The target was an XRE family transcriptional regulator from Lactobacillus, and the sequence shown may be only one domain of it. Proteins of this family typically bind DNA through a helix-turn-helix fold.

Target sequence: MILKSQHYQPYYGLISEIRKQGLSHKEVAKMLGITSQSFSQKINRKGGKDFWFEEAIFLSKKLKIDFKQFF

The binder was a nanobody, a single antibody domain that usually meets its target through three loops, CDR1 to CDR3. Residues are numbered straight along each chain as shown.

Starting design: EVQLVESGGGLVQPGGSLRLSCAASGRTSSIDVMAWFRQAPGQEREFVAGIFLDSGTLLYADSVRGRFTNSRDNSKNTLYLQMNSLRAEDTAVYYCAAYFFNEAATTARDYIRKYWGQGTLVTVSS

Predicted structure:
Amino acid sequence: MILKSQHYQPYYGLISEIRKQGLSHKEVAKMLGITSQSFSQKINRKGGKDFWFEEAIFLSKKLKIDFKQFF
Amino acid sequence: EVQLVESGGGLVQPGGSLRLSCAASGRTSSIDVMAWFRQAPGQEREFVAGIFLDSGTLLYADSVRGRFTNSRDNSKNTLYLQMNSLRAEDTAVYYCAAYFFNEAATTARDYIRKYWGQGTLVTVSS
Repeated sequence: MILKSQHYQPYYGLISEIRKQGLSHKEVAKMLGITSQSFSQKINRKGGKDFWFEEAIFLSKKLKIDFKQFF
Repeated sequence: EVQLVESGGGLVQPGGSLRLSCAASGRTSSIDVMAWFRQAPGQEREFVAGIFLDSGTLLYADSVRGRFTNSRDNSKNTLYLQMNSLRAEDTAVYYCAAYFFNEAATTARDYIRKYWGQGTLVTVSS
């Protein structure tokens, strides 16, 4: 088994919860005030992209995502 | 409506410690989050540590976990950041922030109102 710890995994919990709530990634990106491309980069943690603290707070409080996914 | 004043920055050698303070005044009773951010030259301001004031939940960036500790003085509306095992990459201007939530809002821009202190410079160099 090869351990791979050099890359962050996508926010799978967030992806699942968005789908469960019947929201598109485009709709959530609009709530955050960012582009769909930027949202995709952040949720998949591509190229060192991640959510800002304020974005994480909004997602946690309004979409009821567990804070521990971000911190 | 809230004012934040940081203090405690300075020059310290690698491996050293500093304690930053953030004194809040004004409408402090409804603050939802207090947090520390930092900004190195040529970089964006980044989250360091935070506390949810309703629950006492502490949040830390991975880069500082285990080295930095948030705490409060319950009687003084003061947030402290104890910084231990300091490294050159911790060099930055450190900012205190206070966040107020608008529960009626439906967008992130309208949900959070935030206030910043003036910043305090921390330099870690031999």

Every structure here was computed, and so was every verdict on whether a change helped, hurt or left binding alone; nothing was measured.

In the modelled complex, the binder sat on a mostly helical patch of the target running from Phe53 to Lys62, with Met31, Leu32 and the tail residues Phe67 and Phe71 nearby. This patch mixes greasy side chains with charged ones. CDR3 did most of the work. Its Tyr99 lay against target Phe53 and hydrogen-bonded to Glu54, Lys114 formed a salt bridge with Glu54, and Ile112 rested on Glu54 and Ile57. Phe101 covered Ile57 and Lys61, while Tyr111 covered Phe58, Lys61 and Lys62. The backbones of Glu103 and Ala105 hydrogen-bonded to Lys62, and that of Ala108 to the backbone of Met31. From CDR2, Phe52 met Ile57, Lys61 and Phe67, and Leu59 met Phe53 and Phe71. Val33 in CDR1 and the framework residues Phe37 and Phe47 also touched Phe53. This design was the first reference.

### Trial 1: Tyr99 to Phe

Introduced into this binder, Tyr99 to Phe was predicted to be a neutral change for binding. The CDR3 ring stayed against target Phe53 but lost its hydrogen bond to Glu54, as phenylalanine has no hydroxyl. Binder Lys114 gained contact with Glu54, which may have offset the loss. The reference stayed as it was.

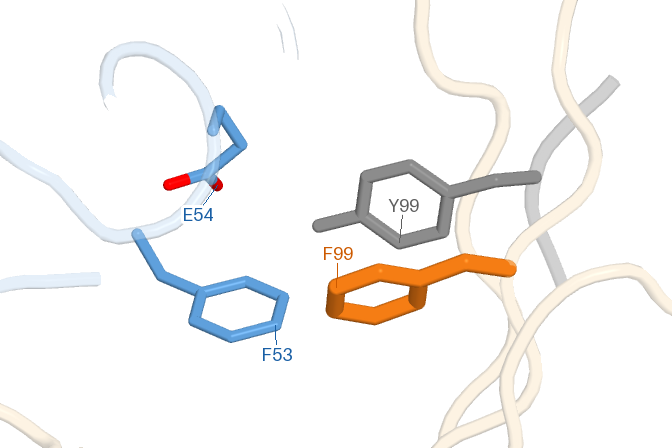
Binder Tyr99 (gray) changed to Phe (orange), with target residues Phe53 and Glu54 in blue. Each close-up shows one of several predicted models, with close polar atoms joined by dashes; the description keeps to bonds found in a majority of the models.

### Trial 2: Ala105 to Trp and Tyr111 to Asp

With Ala105 to Trp and Tyr111 to Asp together, this binder was predicted to hold the target more loosely. Both positions are in CDR3. Residue 105 lost its backbone hydrogen bond to target Lys62, and Asp111 kept only a light touch on Phe58 where Tyr111 had covered Phe58, Lys61 and Lys62. Asp111's negative charge might have suited the lysines, but it was probably too small to replace the ring. The two effects cannot be separated, and the reference was kept.

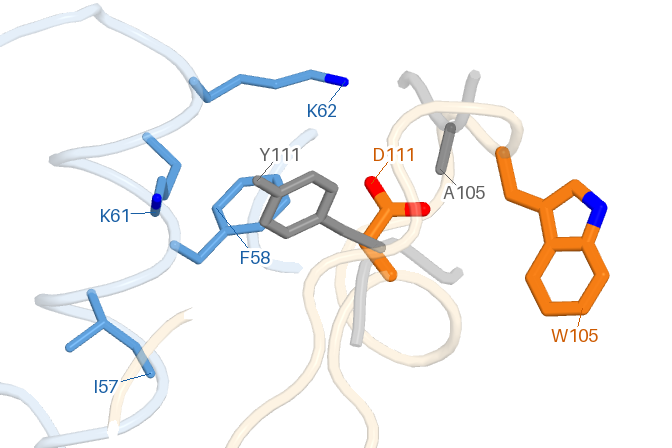
Binder changes Tyr111 to Asp and Ala105 to Trp, with target residues Ile57, Phe58, Lys61 and Lys62.

### Trial 3: Tyr99 to Trp and Ile112 to Val

Mutant Tyr99 to Trp with Ile112 to Val; predicted target binding diminished. In CDR3, Trp99 reached target Phe53 and Ile57 but gave up the hydrogen bond to Glu54. Val112, a smaller side chain, only grazed Glu54 and Ile57, where Ile112 had rested firmly. A new salt bridge from binder Asp54 to target Lys61 did not make up the difference. Either change could be to blame, and neither was carried forward.

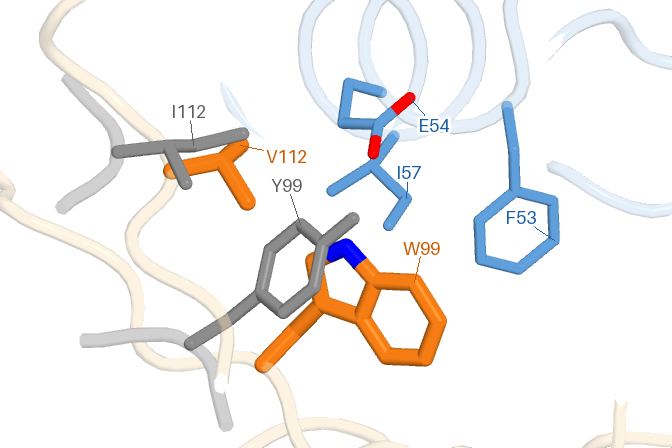
Binder changes Tyr99 to Trp and Ile112 to Val, with target residues Phe53, Glu54 and Ile57.

### Trial 4: Phe101 to Pro and Tyr111 to Gly

Introduced into this binder, Phe101 to Pro with Tyr111 to Gly was predicted to be a large setback for binding. Phe101 had covered target Ile57 and Lys61, and Tyr111 had covered Phe58 and both lysines; their replacements made no lasting contact. The whole binder shifted, and Tyr99 lost its bond to Glu54. Removing two large aromatic side chains at once likely left the greasy patch poorly covered. The reference did not change.

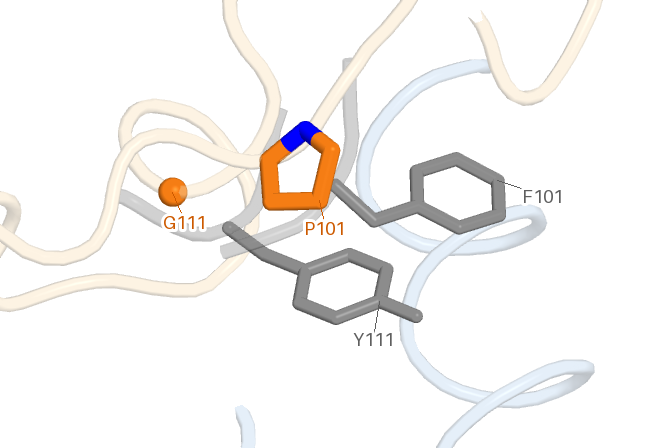
Binder changes Tyr111 to Gly and Phe101 to Pro, the old binder laid onto the new pose, with no target residue close enough to be drawn.

### Trial 5: Ala108 to Asn

With Ala108 to Asn, this binder was predicted to hold the target more loosely. The contacts do not show why: this CDR3 residue kept its backbone bond to target Met31 and still lay against Leu32 and Phe58. A polar side chain beside those greasy neighbors may be the cost. Ala108 stayed in the reference.

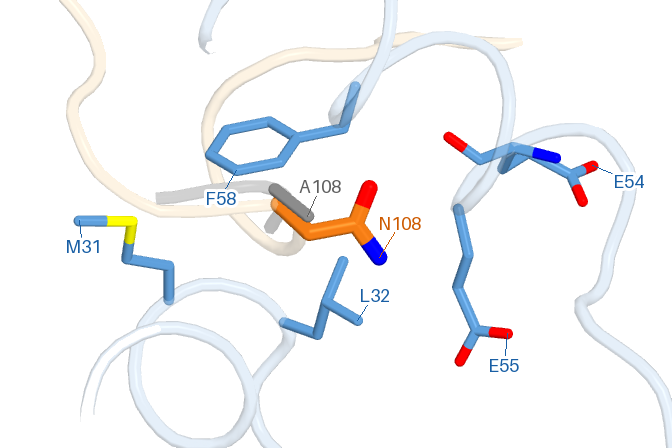
Binder change Ala108 to Asn, with target residues Met31, Leu32, Glu54, Glu55 and Phe58.

### Trial 6: Leu59 to Arg and Ala105 to Trp

Mutant Leu59 to Arg with Ala105 to Trp; predicted target binding diminished sharply. Leu59, in CDR2, had lain against target Phe53 and Phe71, and Ala105 had held Lys62 through its backbone. The model could not place the changed binder reliably, so its new contacts cannot be read. Putting a charge where a greasy side chain had met two aromatic rings may have contributed, but the pair leaves this open. The reference was kept.

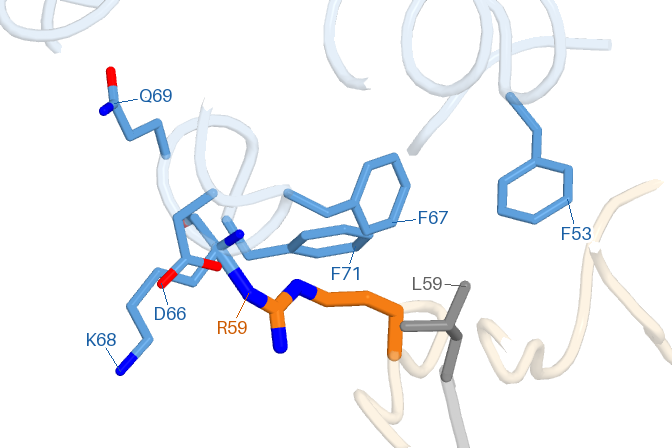
Binder change Leu59 to Arg, with target residues Phe53, Asp66, Phe67, Lys68, Gln69 and Phe71.

### Trial 7: Thr106 to Asp

Introduced into this binder, Thr106 to Asp was predicted to be an improvement for binding. Thr106, in CDR3, had only brushed target Met31 and Phe58; Asp106 brushed these and Lys62 as well. The contact was light, but a negative charge near a positive lysine is a plausible reason for the gain. Asp106 was carried forward, making this design the new reference.

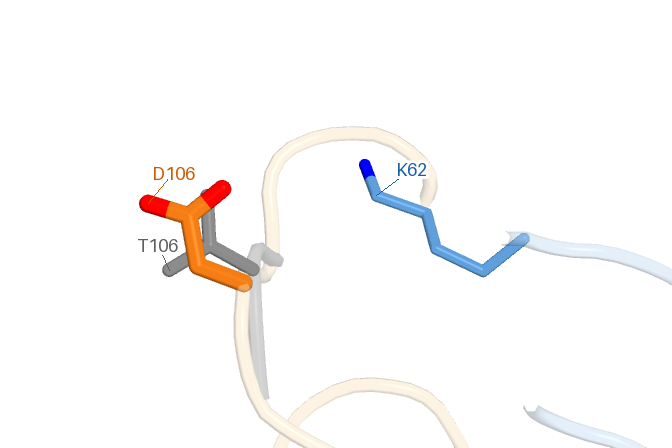
Binder change Thr106 to Asp, with target residue Lys62.

### Trial 8: Tyr99 to Phe

With Tyr99 to Phe, now alongside Asp106, this binder was predicted to hold the target more loosely. The ring again stayed on target Phe53 and again lost its hydrogen bond to Glu54. This time Lys114 gained no extra contact with Glu54, which may be why the same change no longer came out even. Tyr99 remained in the reference.

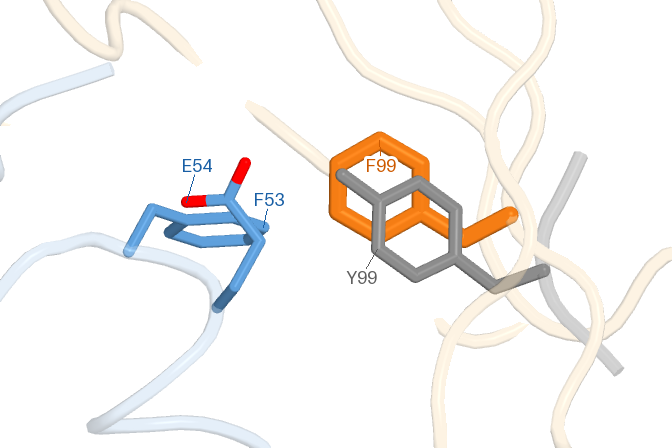
Binder change Tyr99 to Phe, with target residues Phe53 and Glu54.

### Trial 9: Ala105 to Ser and Ile112 to Val

Mutant Ala105 to Ser with Ile112 to Val; predicted target binding diminished. Ser105 kept the backbone hydrogen bond to target Lys62. Val112 again only skimmed Glu54 and Ile57, and its smaller size is the likelier weakness, though the pair does not prove it. Asp106 now formed a full salt bridge with Lys62, yet the reference still came out ahead.

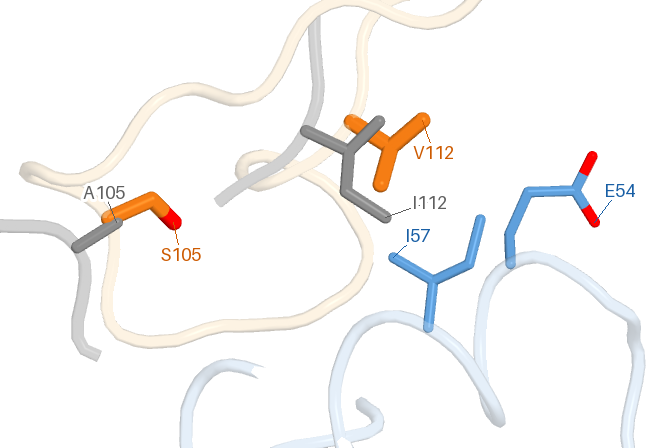
Binder changes Ile112 to Val and Ala105 to Ser, with target residues Glu54 and Ile57.

### Trial 10: Ile112 to Leu

Introduced into this binder, Ile112 to Leu was predicted to be a neutral change for binding. The new CDR3 side chain rested on target Glu54 and Ile57 just as the old one had. Leucine and isoleucine are equally greasy and match in size, which fits the result. The reference kept Ile112.

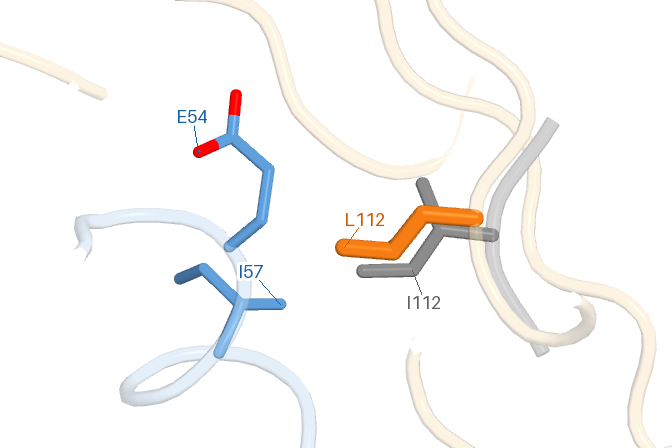
Binder change Ile112 to Leu, with target residues Glu54 and Ile57.

### Trial 11: Tyr99 to Asn and Lys114 to Tyr

With Tyr99 to Asn and Lys114 to Tyr together, this binder was predicted to hold the target more loosely. Tyr114 lay against target Met1, Phe53 and Glu54 and hydrogen-bonded to Glu54, but the salt bridge from Lys114 was gone. Asn99, with no ring, only grazed Phe53. Backbone bonds from Ala105 to Lys62 and from Ala108 to Met31 were lost too. The blame cannot be divided, and the reference stood.

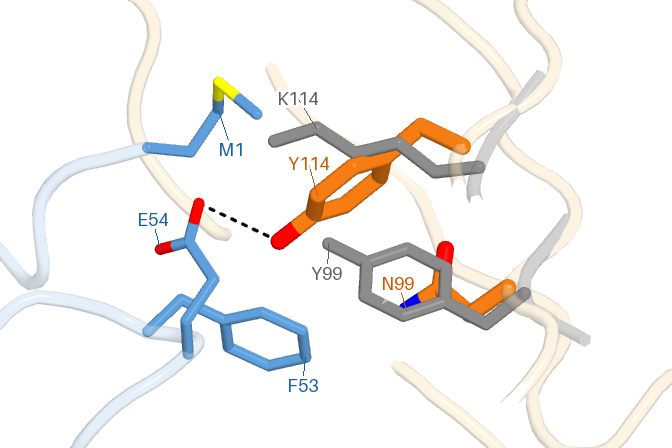
Binder changes Lys114 to Tyr and Tyr99 to Asn, the old binder laid onto the new pose, with target residues Met1, Phe53 and Glu54.

### Trial 12: Asp106 to Gly

Mutant Asp106 to Gly; predicted target binding diminished. Gly106 still brushed target Met31 and Phe58 but no longer reached Lys62. Losing the negative charge near that lysine would explain the drop, and it fits the earlier gain from Thr106 to Asp. Asp106 stayed.

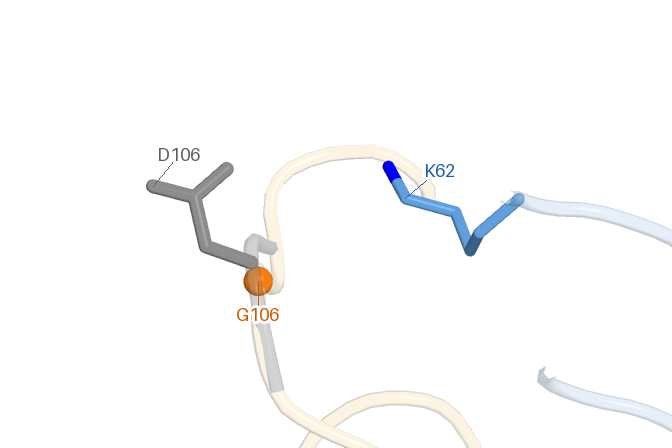
Binder change Asp106 to Gly, with target residue Lys62.

### Trial 13: Ile112 to Arg

Introduced into this binder, Ile112 to Arg was predicted to be a large setback for binding. Arg112 still lay against target Glu54, its opposite in charge, but lost Ile57. The backbone bond from Glu103 to Lys62 also disappeared. A charged side chain was probably a poor partner for greasy Ile57, and the attraction to Glu54 did not compensate. The reference was unchanged.

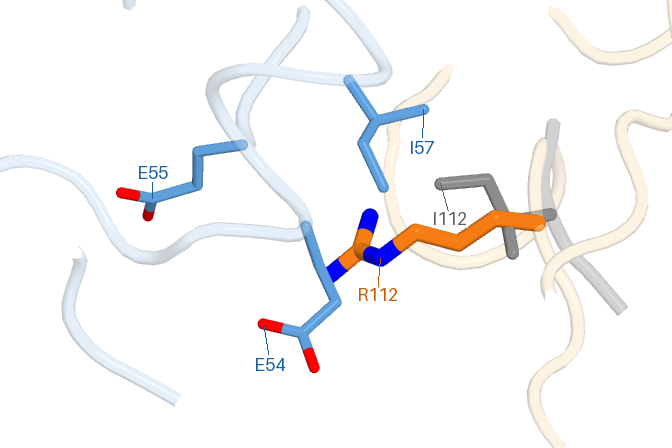
Binder change Ile112 to Arg, with target residues Glu54, Glu55 and Ile57.

### Trial 14: Thr107 to Leu and Tyr111 to Arg

With Thr107 to Leu and Tyr111 to Arg together, this binder was predicted to hold the target far more loosely. Thr107 had touched target Met31, while Leu107 made no steady contact. Arg111 kept Phe58 but brought its positive charge close to Lys62, where repulsion is likely. The backbone bonds from Glu103 and Ala105 to Lys62 were both lost. The two changes were not tested apart, and neither was kept.

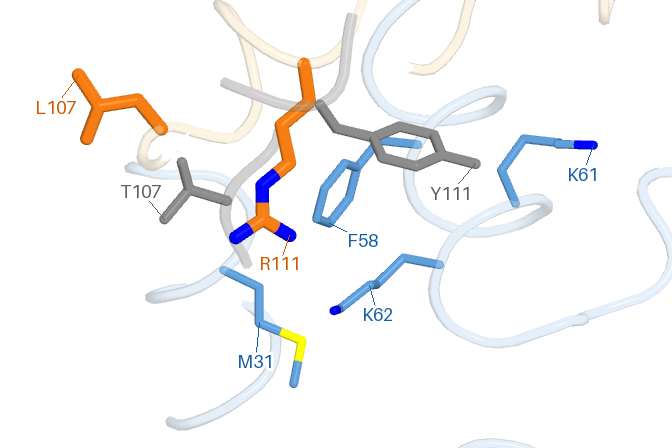
Binder changes Tyr111 to Arg and Thr107 to Leu, with target residues Met31, Phe58, Lys61 and Lys62.

### Trial 15: Phe101 to Leu and Ala108 to Leu

Mutant Phe101 to Leu with Ala108 to Leu; predicted target binding enhanced. Leu101 still covered target Ile57 and Lys61. Leu108 kept the backbone bond to Met31 and its place against Leu32 and Phe58, and added Glu54 and Glu55. The larger greasy side chain at 108 may have helped, but the share of each change is unknown. Both were carried forward with Asp106 into a new reference.

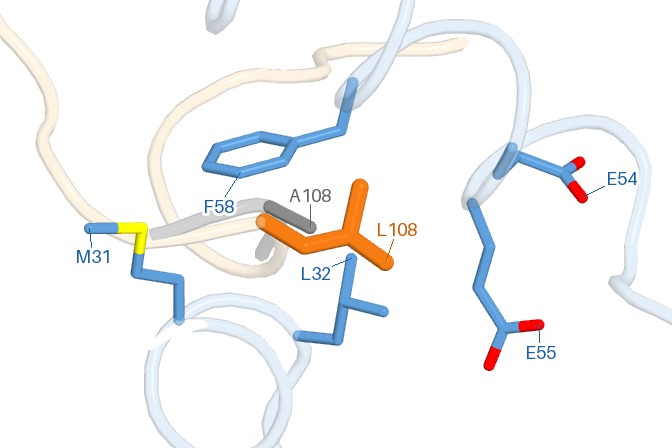
Binder change Ala108 to Leu, with target residues Met31, Leu32, Glu54, Glu55 and Phe58.

### Trial 16: Tyr111 to Asn

Introduced into this binder, Tyr111 to Asn was predicted to be a setback for binding. In the reference, Tyr111 covered target Phe58, Lys61 and Lys62, and its side chain hydrogen-bonded to the backbone of Lys62. Asn111 kept only Phe58. It is smaller and has no ring, so it probably could not span the same surface. Tyr111 stayed.

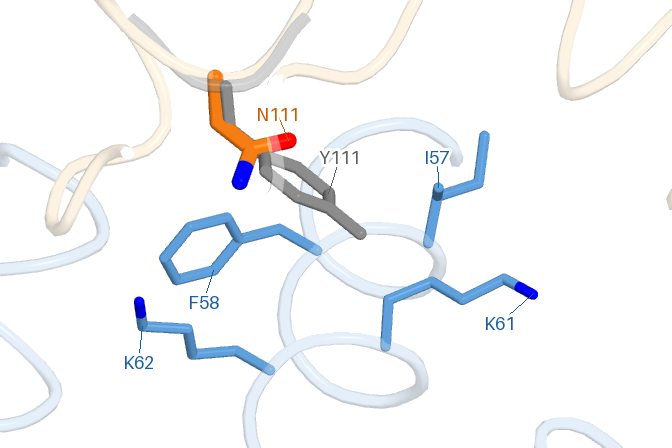
Binder change Tyr111 to Asn, with target residues Ile57, Phe58, Lys61 and Lys62.

### Trial 17: Leu108 to Gln

With Leu108 to Gln, this binder was predicted to hold the target more loosely. Gln108 touched the same target residues as Leu108 and kept the backbone bond to Met31, so its own contacts do not explain the loss. As with Asn at this position, a polar group beside Leu32 and Phe58 is a likely cost. Leu108 was retained.

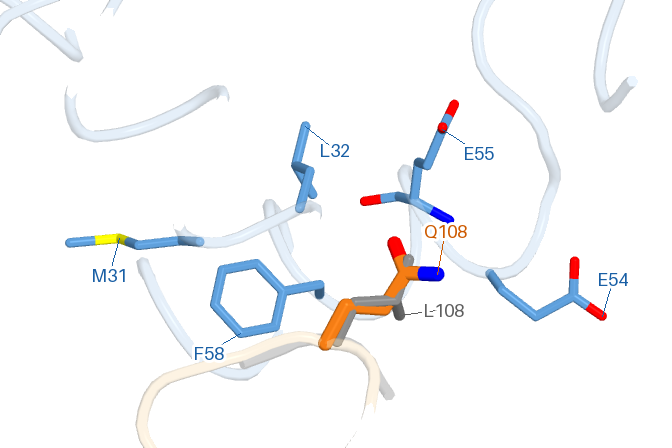
Binder change Leu108 to Gln, with target residues Met31, Leu32, Glu54, Glu55 and Phe58.

### Trial 18: Phe52 to Leu

Mutant Phe52 to Leu; predicted target binding preserved. In CDR2, Phe52 had lain against target Ser60 and Lys61; Leu52 met Lys61 and Phe67 instead. Elsewhere, Tyr111 lost its bond to the backbone of Lys62, while binder Arg65 gained one to the backbone of Phe71. One greasy side chain seems to have served about as well as the other. The reference kept Phe52.

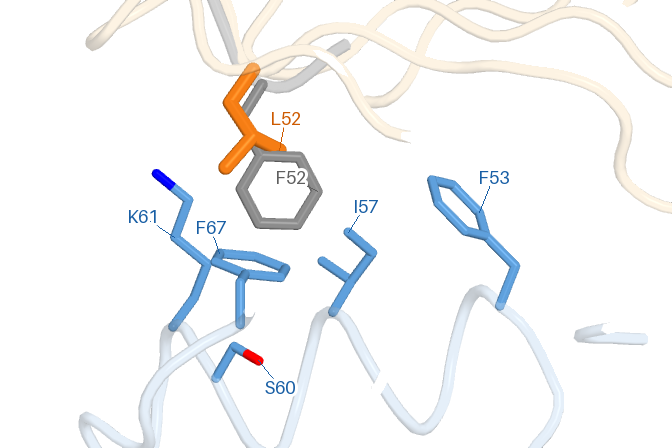
Binder change Phe52 to Leu, with target residues Phe53, Ile57, Ser60, Lys61 and Phe67.

### The final design

The best design overall was the reference set in trial 15: the starting nanobody with Phe101 to Leu, Thr106 to Asp and Ala108 to Leu. It was predicted to bind far better than the start.

Final design: EVQLVESGGGLVQPGGSLRLSCAASGRTSSIDVMAWFRQAPGQEREFVAGIFLDSGTLLYADSVRGRFTNSRDNSKNTLYLQMNSLRAEDTAVYYCAAYFLNEAADTLRDYIRKYWGQGTLVTVSS

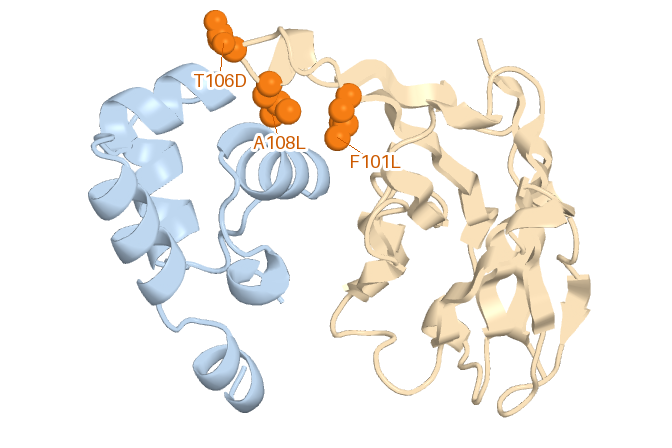
The whole final complex, with the target in pale blue, the binder in pale orange, and the side chains that differ from the start as orange spheres.

### What this target wants from a binder

The predictions favored a CDR3 that set greasy side chains on the target's greasy spots and matched its charges. At binder position 112, Ile and Leu served equally well against Ile57; Arg was far worse, and Val appeared only in weaker pairs. At 108, near Leu32 and Phe58, the polar Asn and Gln each lost to the greasy residue they replaced, and Leu arrived in a winning pair.

Position 111 favored Tyr, which spans Phe58 and the two lysines. Asn was worse alone, and Asp, Gly and Arg all appeared in losing pairs. Position 99 also leaned toward Tyr, with its ring on Phe53 and its hydrogen bond to Glu54, though Phe came out even once. At 106, a negative charge near Lys62 was favored over both Thr and Gly.

Other lessons are less certain. Position 52 accepted Phe or Leu, and 101 worked with either, though Leu was tried there only in a pair. Leu59, Ala105 and Lys114 are sensible to keep, since changes there appeared only in losing pairs. What the predictions advise avoiding is positive charge at 111 or 112, polar side chains at 108, and the loss of bulk where the binder covers Ile57, Phe58 and the lysines.